# A helical minibinder against a bacterial thioredoxin domain

A tryptophan in a surface loop is the most distinctive residue of this site on a bacterial thioredoxin domain-containing protein. The site also includes a phenylalanine-rich loop and a helix bearing histidine and lysines. Every structure and binding outcome described here was computed, not measured.

Target sequence: MPLATGAAAPDFTLKGTPADAVTLSAHKGKENVVLLFVPFAFSPICTDQFCGMRDIWNDLGKINAKIYGISVDSPHSLKAWKAKENIPFELLSDFNKAVSKAYEAQHEKLGDWVGVAKRSAFVIDKEGKVAMAWVSDDPKVKPDVAAIKAAVQKLK

Starting binder: DNELEREFKEDRIRAMEEFIEEAEREAAENGGDAELAEYLYRMRAYYRKAKAAGNGDEFMYYVNRFFYYYDLFQQAIKRLNS

Predicted structure:
Amino acid sequence: MPLATGAAAPDFTLKGTPADAVTLSAHKGKENVVLLFVPFAFSPICTDQFCGMRDIWNDLGKINAKIYGISVDSPHSLKAWKAKENIPFELLSDFNKAVSKAYEAQHEKLGDWVGVAKRSAFVIDKEGKVAMAWVSDDPKVKPDVAAIKAAVQKLK
Amino acid sequence: DNELEREFKEDRIRAMEEFIEEAEREAAENGGDAELAEYLYRMRAYYRKAKAAGNGDEFMYYVNRFFYYYDLFQQAIKRLNS
Repeated sequence: MPLATGAAAPDFTLKGTPADAVTLSAHKGKENVVLLFVPFAFSPICTDQFCGMRDIWNDLGKINAKIYGISVDSPHSLKAWKAKENIPFELLSDFNKAVSKAYEAQHEKLGDWVGVAKRSAFVIDKEGKVAMAWVSDDPKVKPDVAAIKAAVQKLK
Repeated sequence: DNELEREFKEDRIRAMEEFIEEAEREAAENGGDAELAEYLYRMRAYYRKAKAAGNGDEFMYYVNRFFYYYDLFQQAIKRLNS
């Protein structure tokens, strides 16, 4: 089951692209946050998802929301992927797999792959509380971009 | 699922091949710089190791090493063109 609406979002500090560190709680009182977990960099499905989020990225910035993509790939892989696909938002490396586990968004096993992130989306308000949570057990199912945007638009 | 695992592996192999091709062009444009040549050599080596990997963890390790050297390659390109 995904994290409950109103629950405190698990805090983290992860390496970004290009940020040396992104700490979720640093956004408290300042901006809303959208977290998009994906299983793998360079996947066409993950790329397609992030391209869909790129379409609304400017709109979310205007209403004071940040978007982060997260996977267990190394920071170097994520940096290359971001540049190749012109992804405008930061990608965060959950290399030690701890954050996807804390968000209850981790495949125990996906084929020969152990502990990769489930495709998921979380909207986190300025108080650090979960406003929307969506987690898929099927790595081929993408989140509803319009629903994410609507959830952010309901926040101040 | 064997098909999903294969697709994810093939996606990364294709990506590495595209990055090697790009790096080869950039190295040629920079007159055979020794640092670029070393990083490209390492990229090619880890690409081959990734293709021959026996499991997903080993594959991901070599893919991550490939992109580590690609990042160093790109940093070197920036220094040469600054």

The 82-residue binder met the target through helices 1 and 3. Each trial mutated the best design so far, called the parent.

## The tryptophan loop and the aromatic surface

In trial 1, E5Q with N64Y gave a better predicted binder and became the parent. On helix 1, Glu5 had placed a negative charge near the target's Asp112, whereas neutral Gln5 lay against Gly111, Asp112 and Trp113. On helix 3, Tyr64 traded the asparagine's hydrogen bonds to target Ser74 and Ser77 for packing against Ser74, His76 and Phe95. Reduced repulsion, added aromatic contact or both could explain the gain.

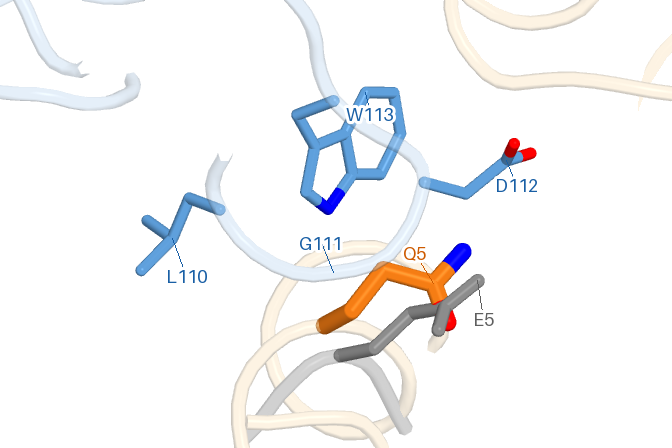
E5Q beside target Leu110, Gly111, Asp112 and Trp113, with the old side chain gray, the new one orange and target residues blue. These views use one predicted model apiece and draw its polar contacts as dashes; only those that persist from model to model count as bonds in the text.

Trial 2 combined F8W and F67E and was predicted to be severely damaging. Phe8 had rested against the target's Phe40, Ser43, Leu110 and Pro139, and Phe67 against its Phe42, His76, Ser77 and Ala80. The mutant could not be placed reliably, so crowding by the larger ring and burial of the new charge remained conjectures.

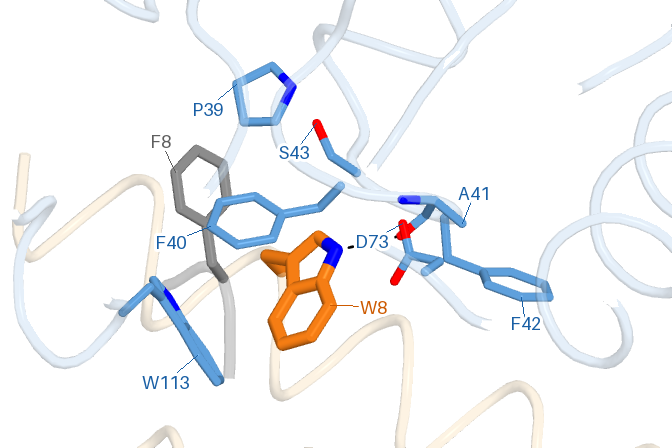
F8W with target Phe40, Phe42, Ser43 and Trp113.

L4K with F8P, in trial 3, was predicted to weaken binding. Leu4 had leaned on target Pro139 and Lys140, but Lys4 only grazed Lys140. Pro8 touched the target's Phe40 and Trp113 while giving up Ser43, Leu110 and Pro139. Lost nonpolar contact probably mattered, and proline, lacking a backbone amide hydrogen, may also have disturbed helix 1.

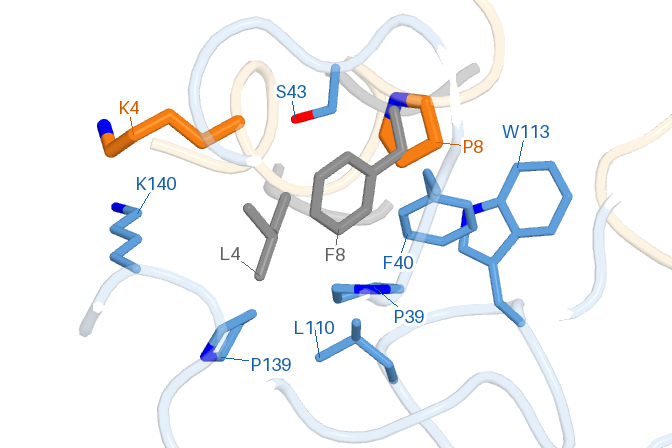
F8P and L4K with target Phe40, Trp113, Pro139 and Lys140.

Trial 4, A15E with Y68T, produced a far poorer predicted binder. Glu15 kept the alanine's contact with target Phe42 and added a salt bridge to Lys84, while Thr68 still touched target His76. However, the binder's Phe8, Asp11 and Arg12 each lost packing, suggesting that a longer side chain at position 15 might have displaced helix 1. The loss of the ring at 68 could also have contributed.

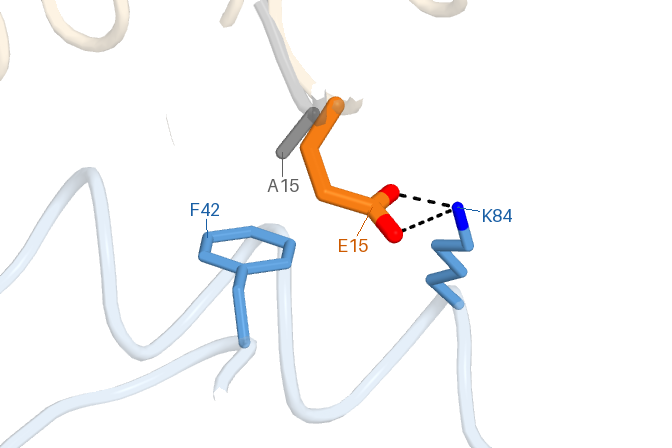
A15E with target Phe42 and Lys84.

## The amino-terminal end of helix 1

D1S, in trial 5, left predicted binding essentially unchanged, and the parent stayed. In the loop preceding helix 1, aspartate and serine alike merely brushed target Gly111, so the charge apparently mattered little.

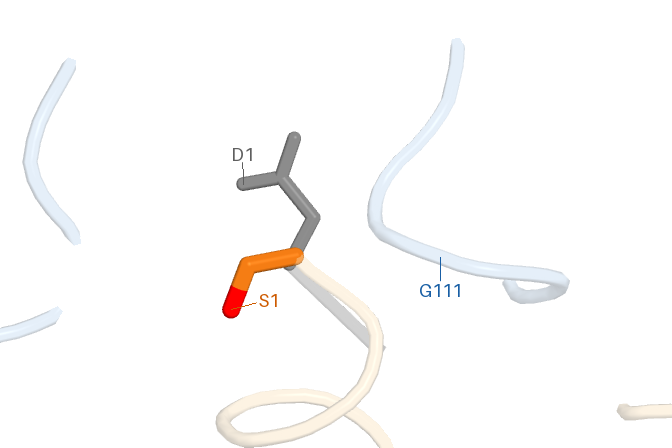
D1S beside target Gly111.

In trial 6, K9I was predicted to be advantageous and was carried forward. Both side chains met target Trp113, but isoleucine offered the indole ring a wholly nonpolar neighbor, a plausible source of the gain. The binder's Phe8 also shifted from Leu110 to Trp113, and Gly56 gained a backbone hydrogen bond to Trp113, although Asp57 lost a salt bridge to target Lys97.

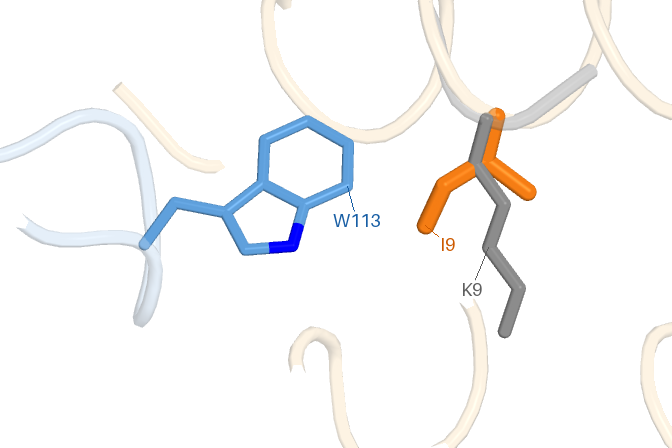
K9I beside target Trp113.

I9M was predicted to be tolerated in trial 7, without bettering the parent. Methionine preserved the contact with target Trp113, suggesting that hydrophobic character counted for more than exact shape.

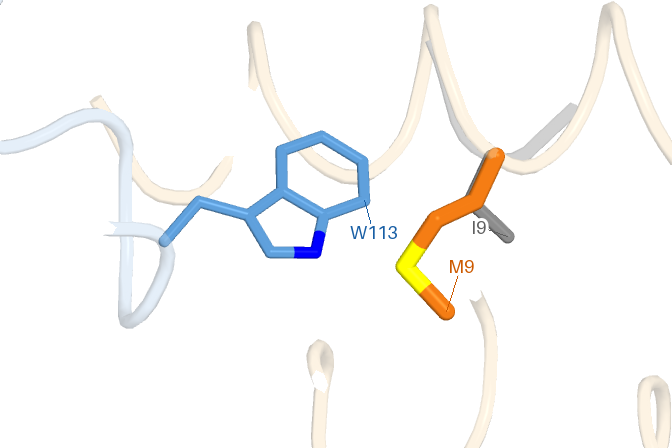
I9M beside target Trp113.

## Helix 3 and the edge of the tryptophan loop

Trial 8 paired A15I with F67L and was predicted to weaken binding greatly. Ile15 reached target Lys84 as well as Phe42, whereas Leu67 retained only Ser77, abandoning Phe42, His76 and Ala80. The binder's Glu7 also lost its salt bridge to Lys140. Both mutations were nonpolar, so poor fit seemed likely, with too much bulk at 15, too little reach at 67, or both.

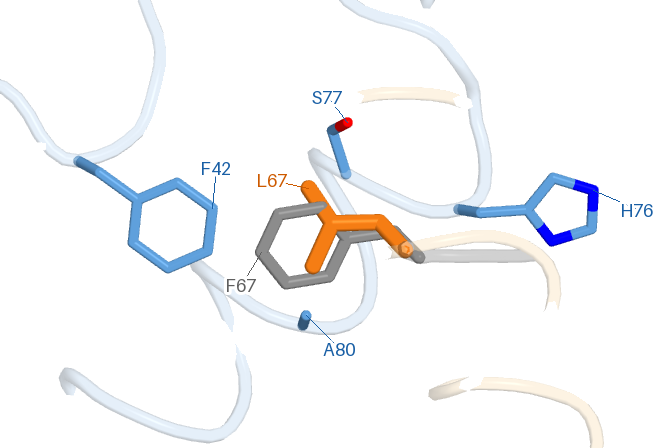
F67L with target Phe42, His76, Ser77 and Ala80.

A poorer predicted binder came from Q5F with Y64D in trial 9. Phe5 still lay along the target's tryptophan loop but could not reproduce the glutamine's hydrogen bonds to Asp112. Asp64 hydrogen-bonded to target Ser74 while losing the tyrosine's contacts with His76 and Phe95. Either exchange could have caused the decline.

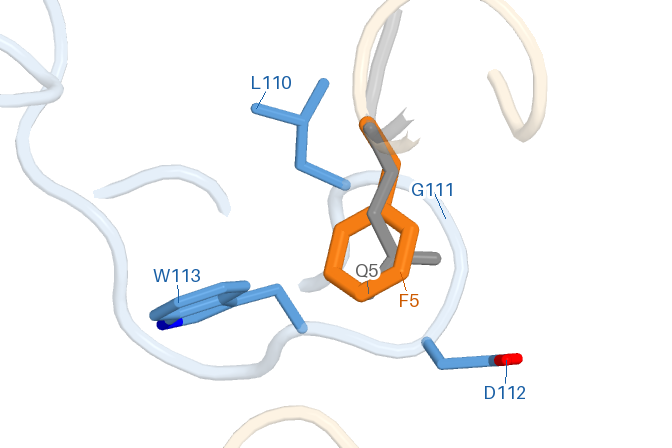
Q5F with target Leu110, Gly111, Asp112 and Trp113.

Y68F made no appreciable difference to predicted binding in trial 10 and was not kept. Either ring rested against target His76, so the tyrosine hydroxyl appeared dispensable.

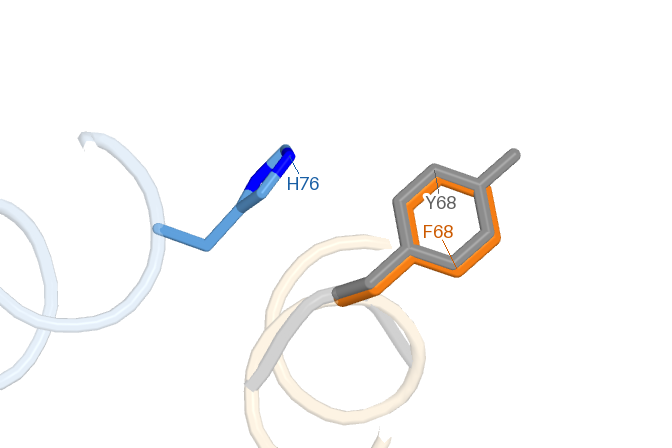
Y68F beside target His76.

Trial 11 introduced Q5K, which was predicted to be highly damaging. Lys5 formed a salt bridge with target Asp112, but lost the glutamine's hydrogen bond to that residue's backbone and its contacts with Leu110 and Gly111. The binder's Phe8 also parted from Pro39 and Ser43, and Asp11 from Pro44. A neutral amide fitted closely to the loop seemed to serve better than a complementary charge.

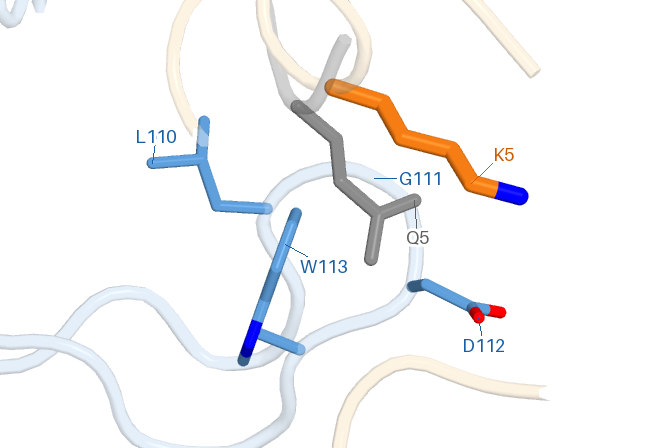
Q5K with target Leu110, Gly111, Asp112 and Trp113.

## The flanks of the interface

F19N and E24K, together in trial 12, were predicted to weaken binding. Phe19, on helix 1, had covered the target's Phe42, Ala80 and Lys84, while the smaller, polar asparagine made no lasting contact. Position 24 stayed clear of the target in both designs. Lost packing was the likelier cause, though an indirect effect of the charge reversal remained possible.

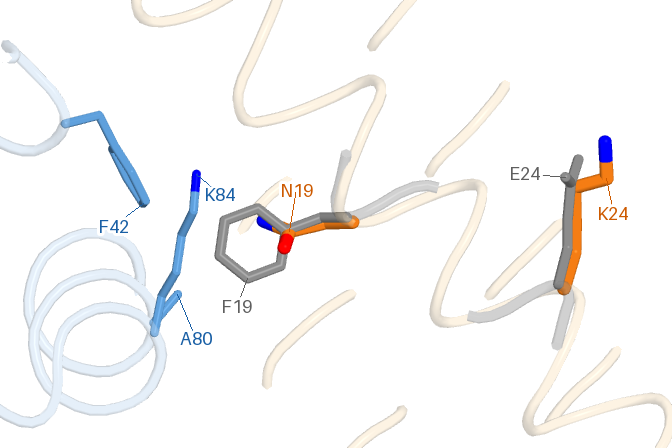
F19N and E24K with target Phe42, Ala80 and Lys84.

In trial 13, E18T with G56I gave a much poorer predicted binder. Thr18 scarcely reached target Lys84, with which the glutamate had formed a salt bridge. On helix 3, Ile56 set a side chain against target Asp112 and Trp113 in place of the glycine's backbone hydrogen bonds, and Gln5 lost a hydrogen bond to Asp112. The added bulk may have held the loop away, compounding the lost charge pair.

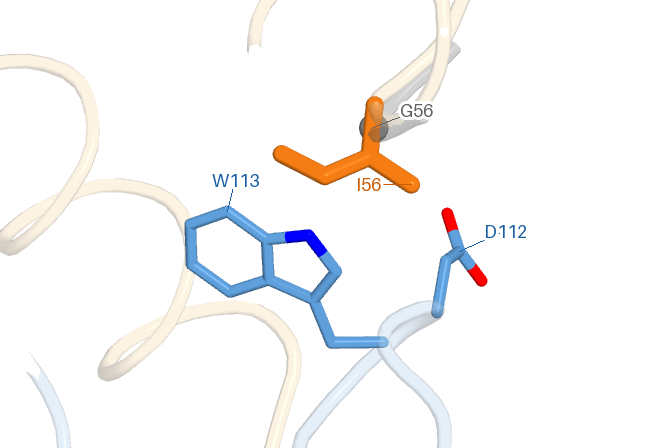
G56I with target Asp112 and Trp113.

F59L, in trial 14, was predicted to be tolerated but did not replace the parent. Both side chains only skimmed target Trp113 from helix 3, which probably explains why the ring could be spared despite small shifts at the binder's Gln5 and Phe8.

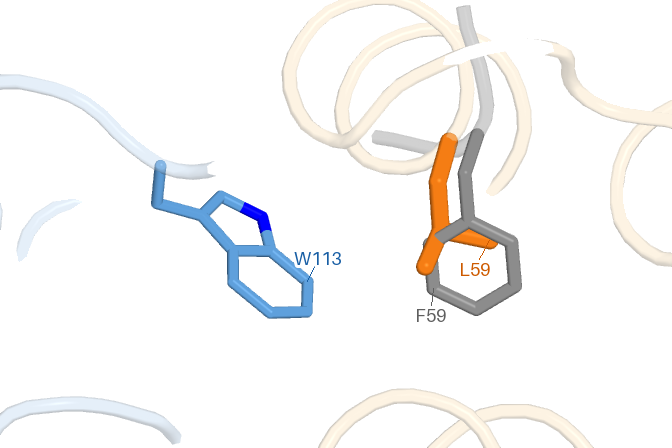
F59L beside target Trp113.

## The phenylalanine loop and its neighbors

Trial 15, L4V with R12Q, was predicted to strengthen binding and supplied a new parent. Val4 maintained the leucine's contacts with target Leu110 and Pro139. Gln12 kept a hydrogen bond to the backbone of target Ala41, but surrendered the arginine's packing against Phe40 and Phe42 and its salt bridge to Asp73. These contacts did not explain the gain, and neither mutation was tested alone.

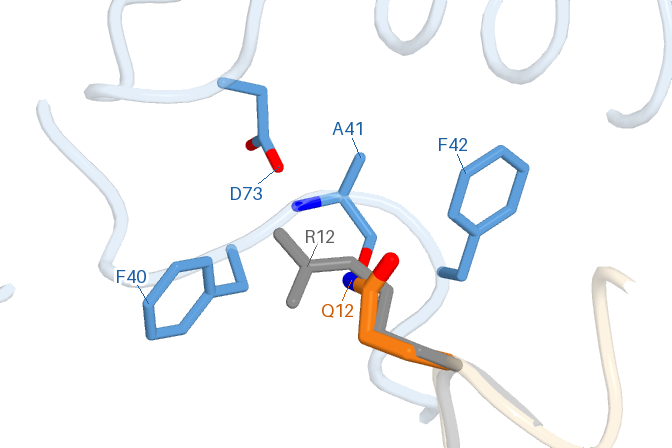
R12Q with target Phe40, Ala41, Phe42 and Asp73.

On its own in trial 16, F67S made a poorer predicted binder. Ser67 hydrogen-bonded to target Ser74 and Ser77 and still touched His76, but no longer reached Phe42 or Ala80. The new polar bonds apparently could not repay the loss of a ring spanning the target's loop and helix.

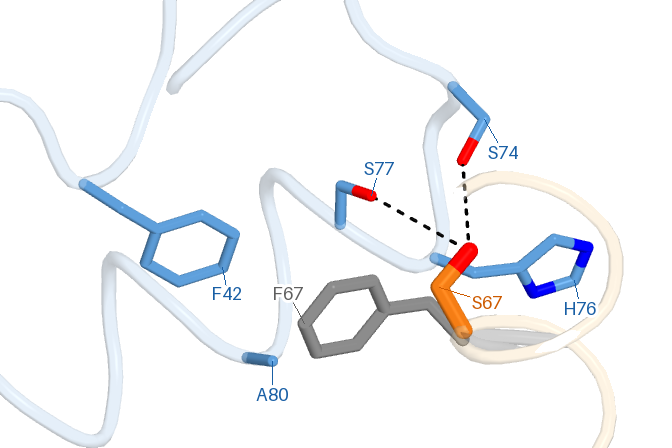
F67S with target Phe42, Ser74, His76, Ser77 and Ala80.

D1N with A15V was predicted to be damaging in trial 17. In this parent, Asp1 made a backbone hydrogen bond to target Gly111, whereas Asn1 only grazed Leu110 and Gly111. Val15 still met target Phe42, but the binder's Val4, Gln5 and Glu7 lost contacts with Pro139, Leu110 and Lys140, respectively. Extra bulk at 15 may again have shifted helix 1, although that position was never mutated alone.

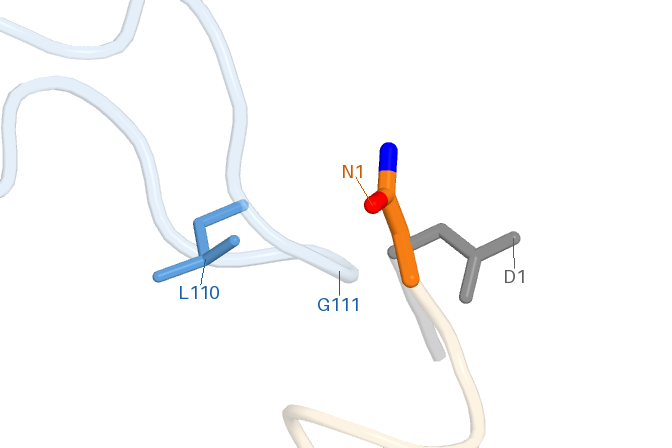
D1N with target Leu110 and Gly111.

## What the target favors

The best design was that of trial 15, carrying L4V, E5Q, K9I, R12Q and N64Y. It was a far better predicted binder than the starting design, and its interface was modelled with confidence.

Final binder: DNEVQREFIEDQIRAMEEFIEEAEREAAENGGDAELAEYLYRMRAYYRKAKAAGNGDEFMYYVYRFFYYYDLFQQAIKRLNS

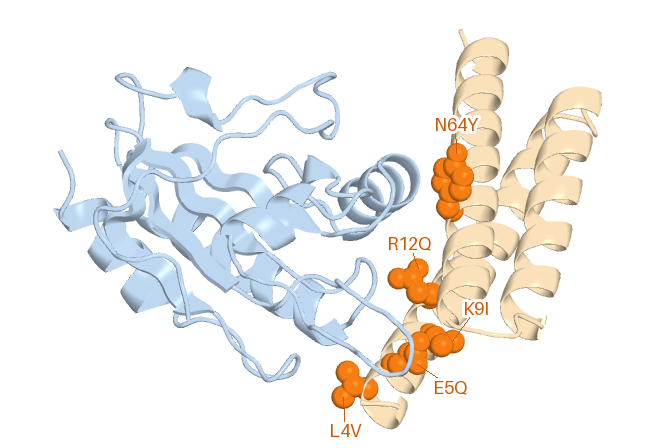
The whole final complex, with the target pale blue, the binder pale orange and side chains that differ from the start as orange spheres.

Around the target's Asp112 and Trp113, the predictions favored a binder with glutamine at 5 and a hydrophobic residue, isoleucine or methionine, at 9. Phenylalanine at 8 lay against target Phe40 and Trp113, while phenylalanines at 19 and 67 joined target Phe42 to the helix bearing Ala80. The best design also had tyrosine at 64 against His76 and Phe95, valine at 4 against Leu110 and Pro139, and glutamine at 12 bonded to the Ala41 backbone. Its Glu7, Glu18 and Asp71 paired with target Lys140, Lys84 and Lys79.

The predictions argued most directly against lysine at 5 and serine at 67, each of which offered new polar bonds at the cost of close fit. Paired mutations suggested, less firmly, keeping Ala15 and Gly56 small and leaving Phe8 and Phe19 intact. Conservative changes at 59 and 68, and serine at 1, were predicted to be tolerated.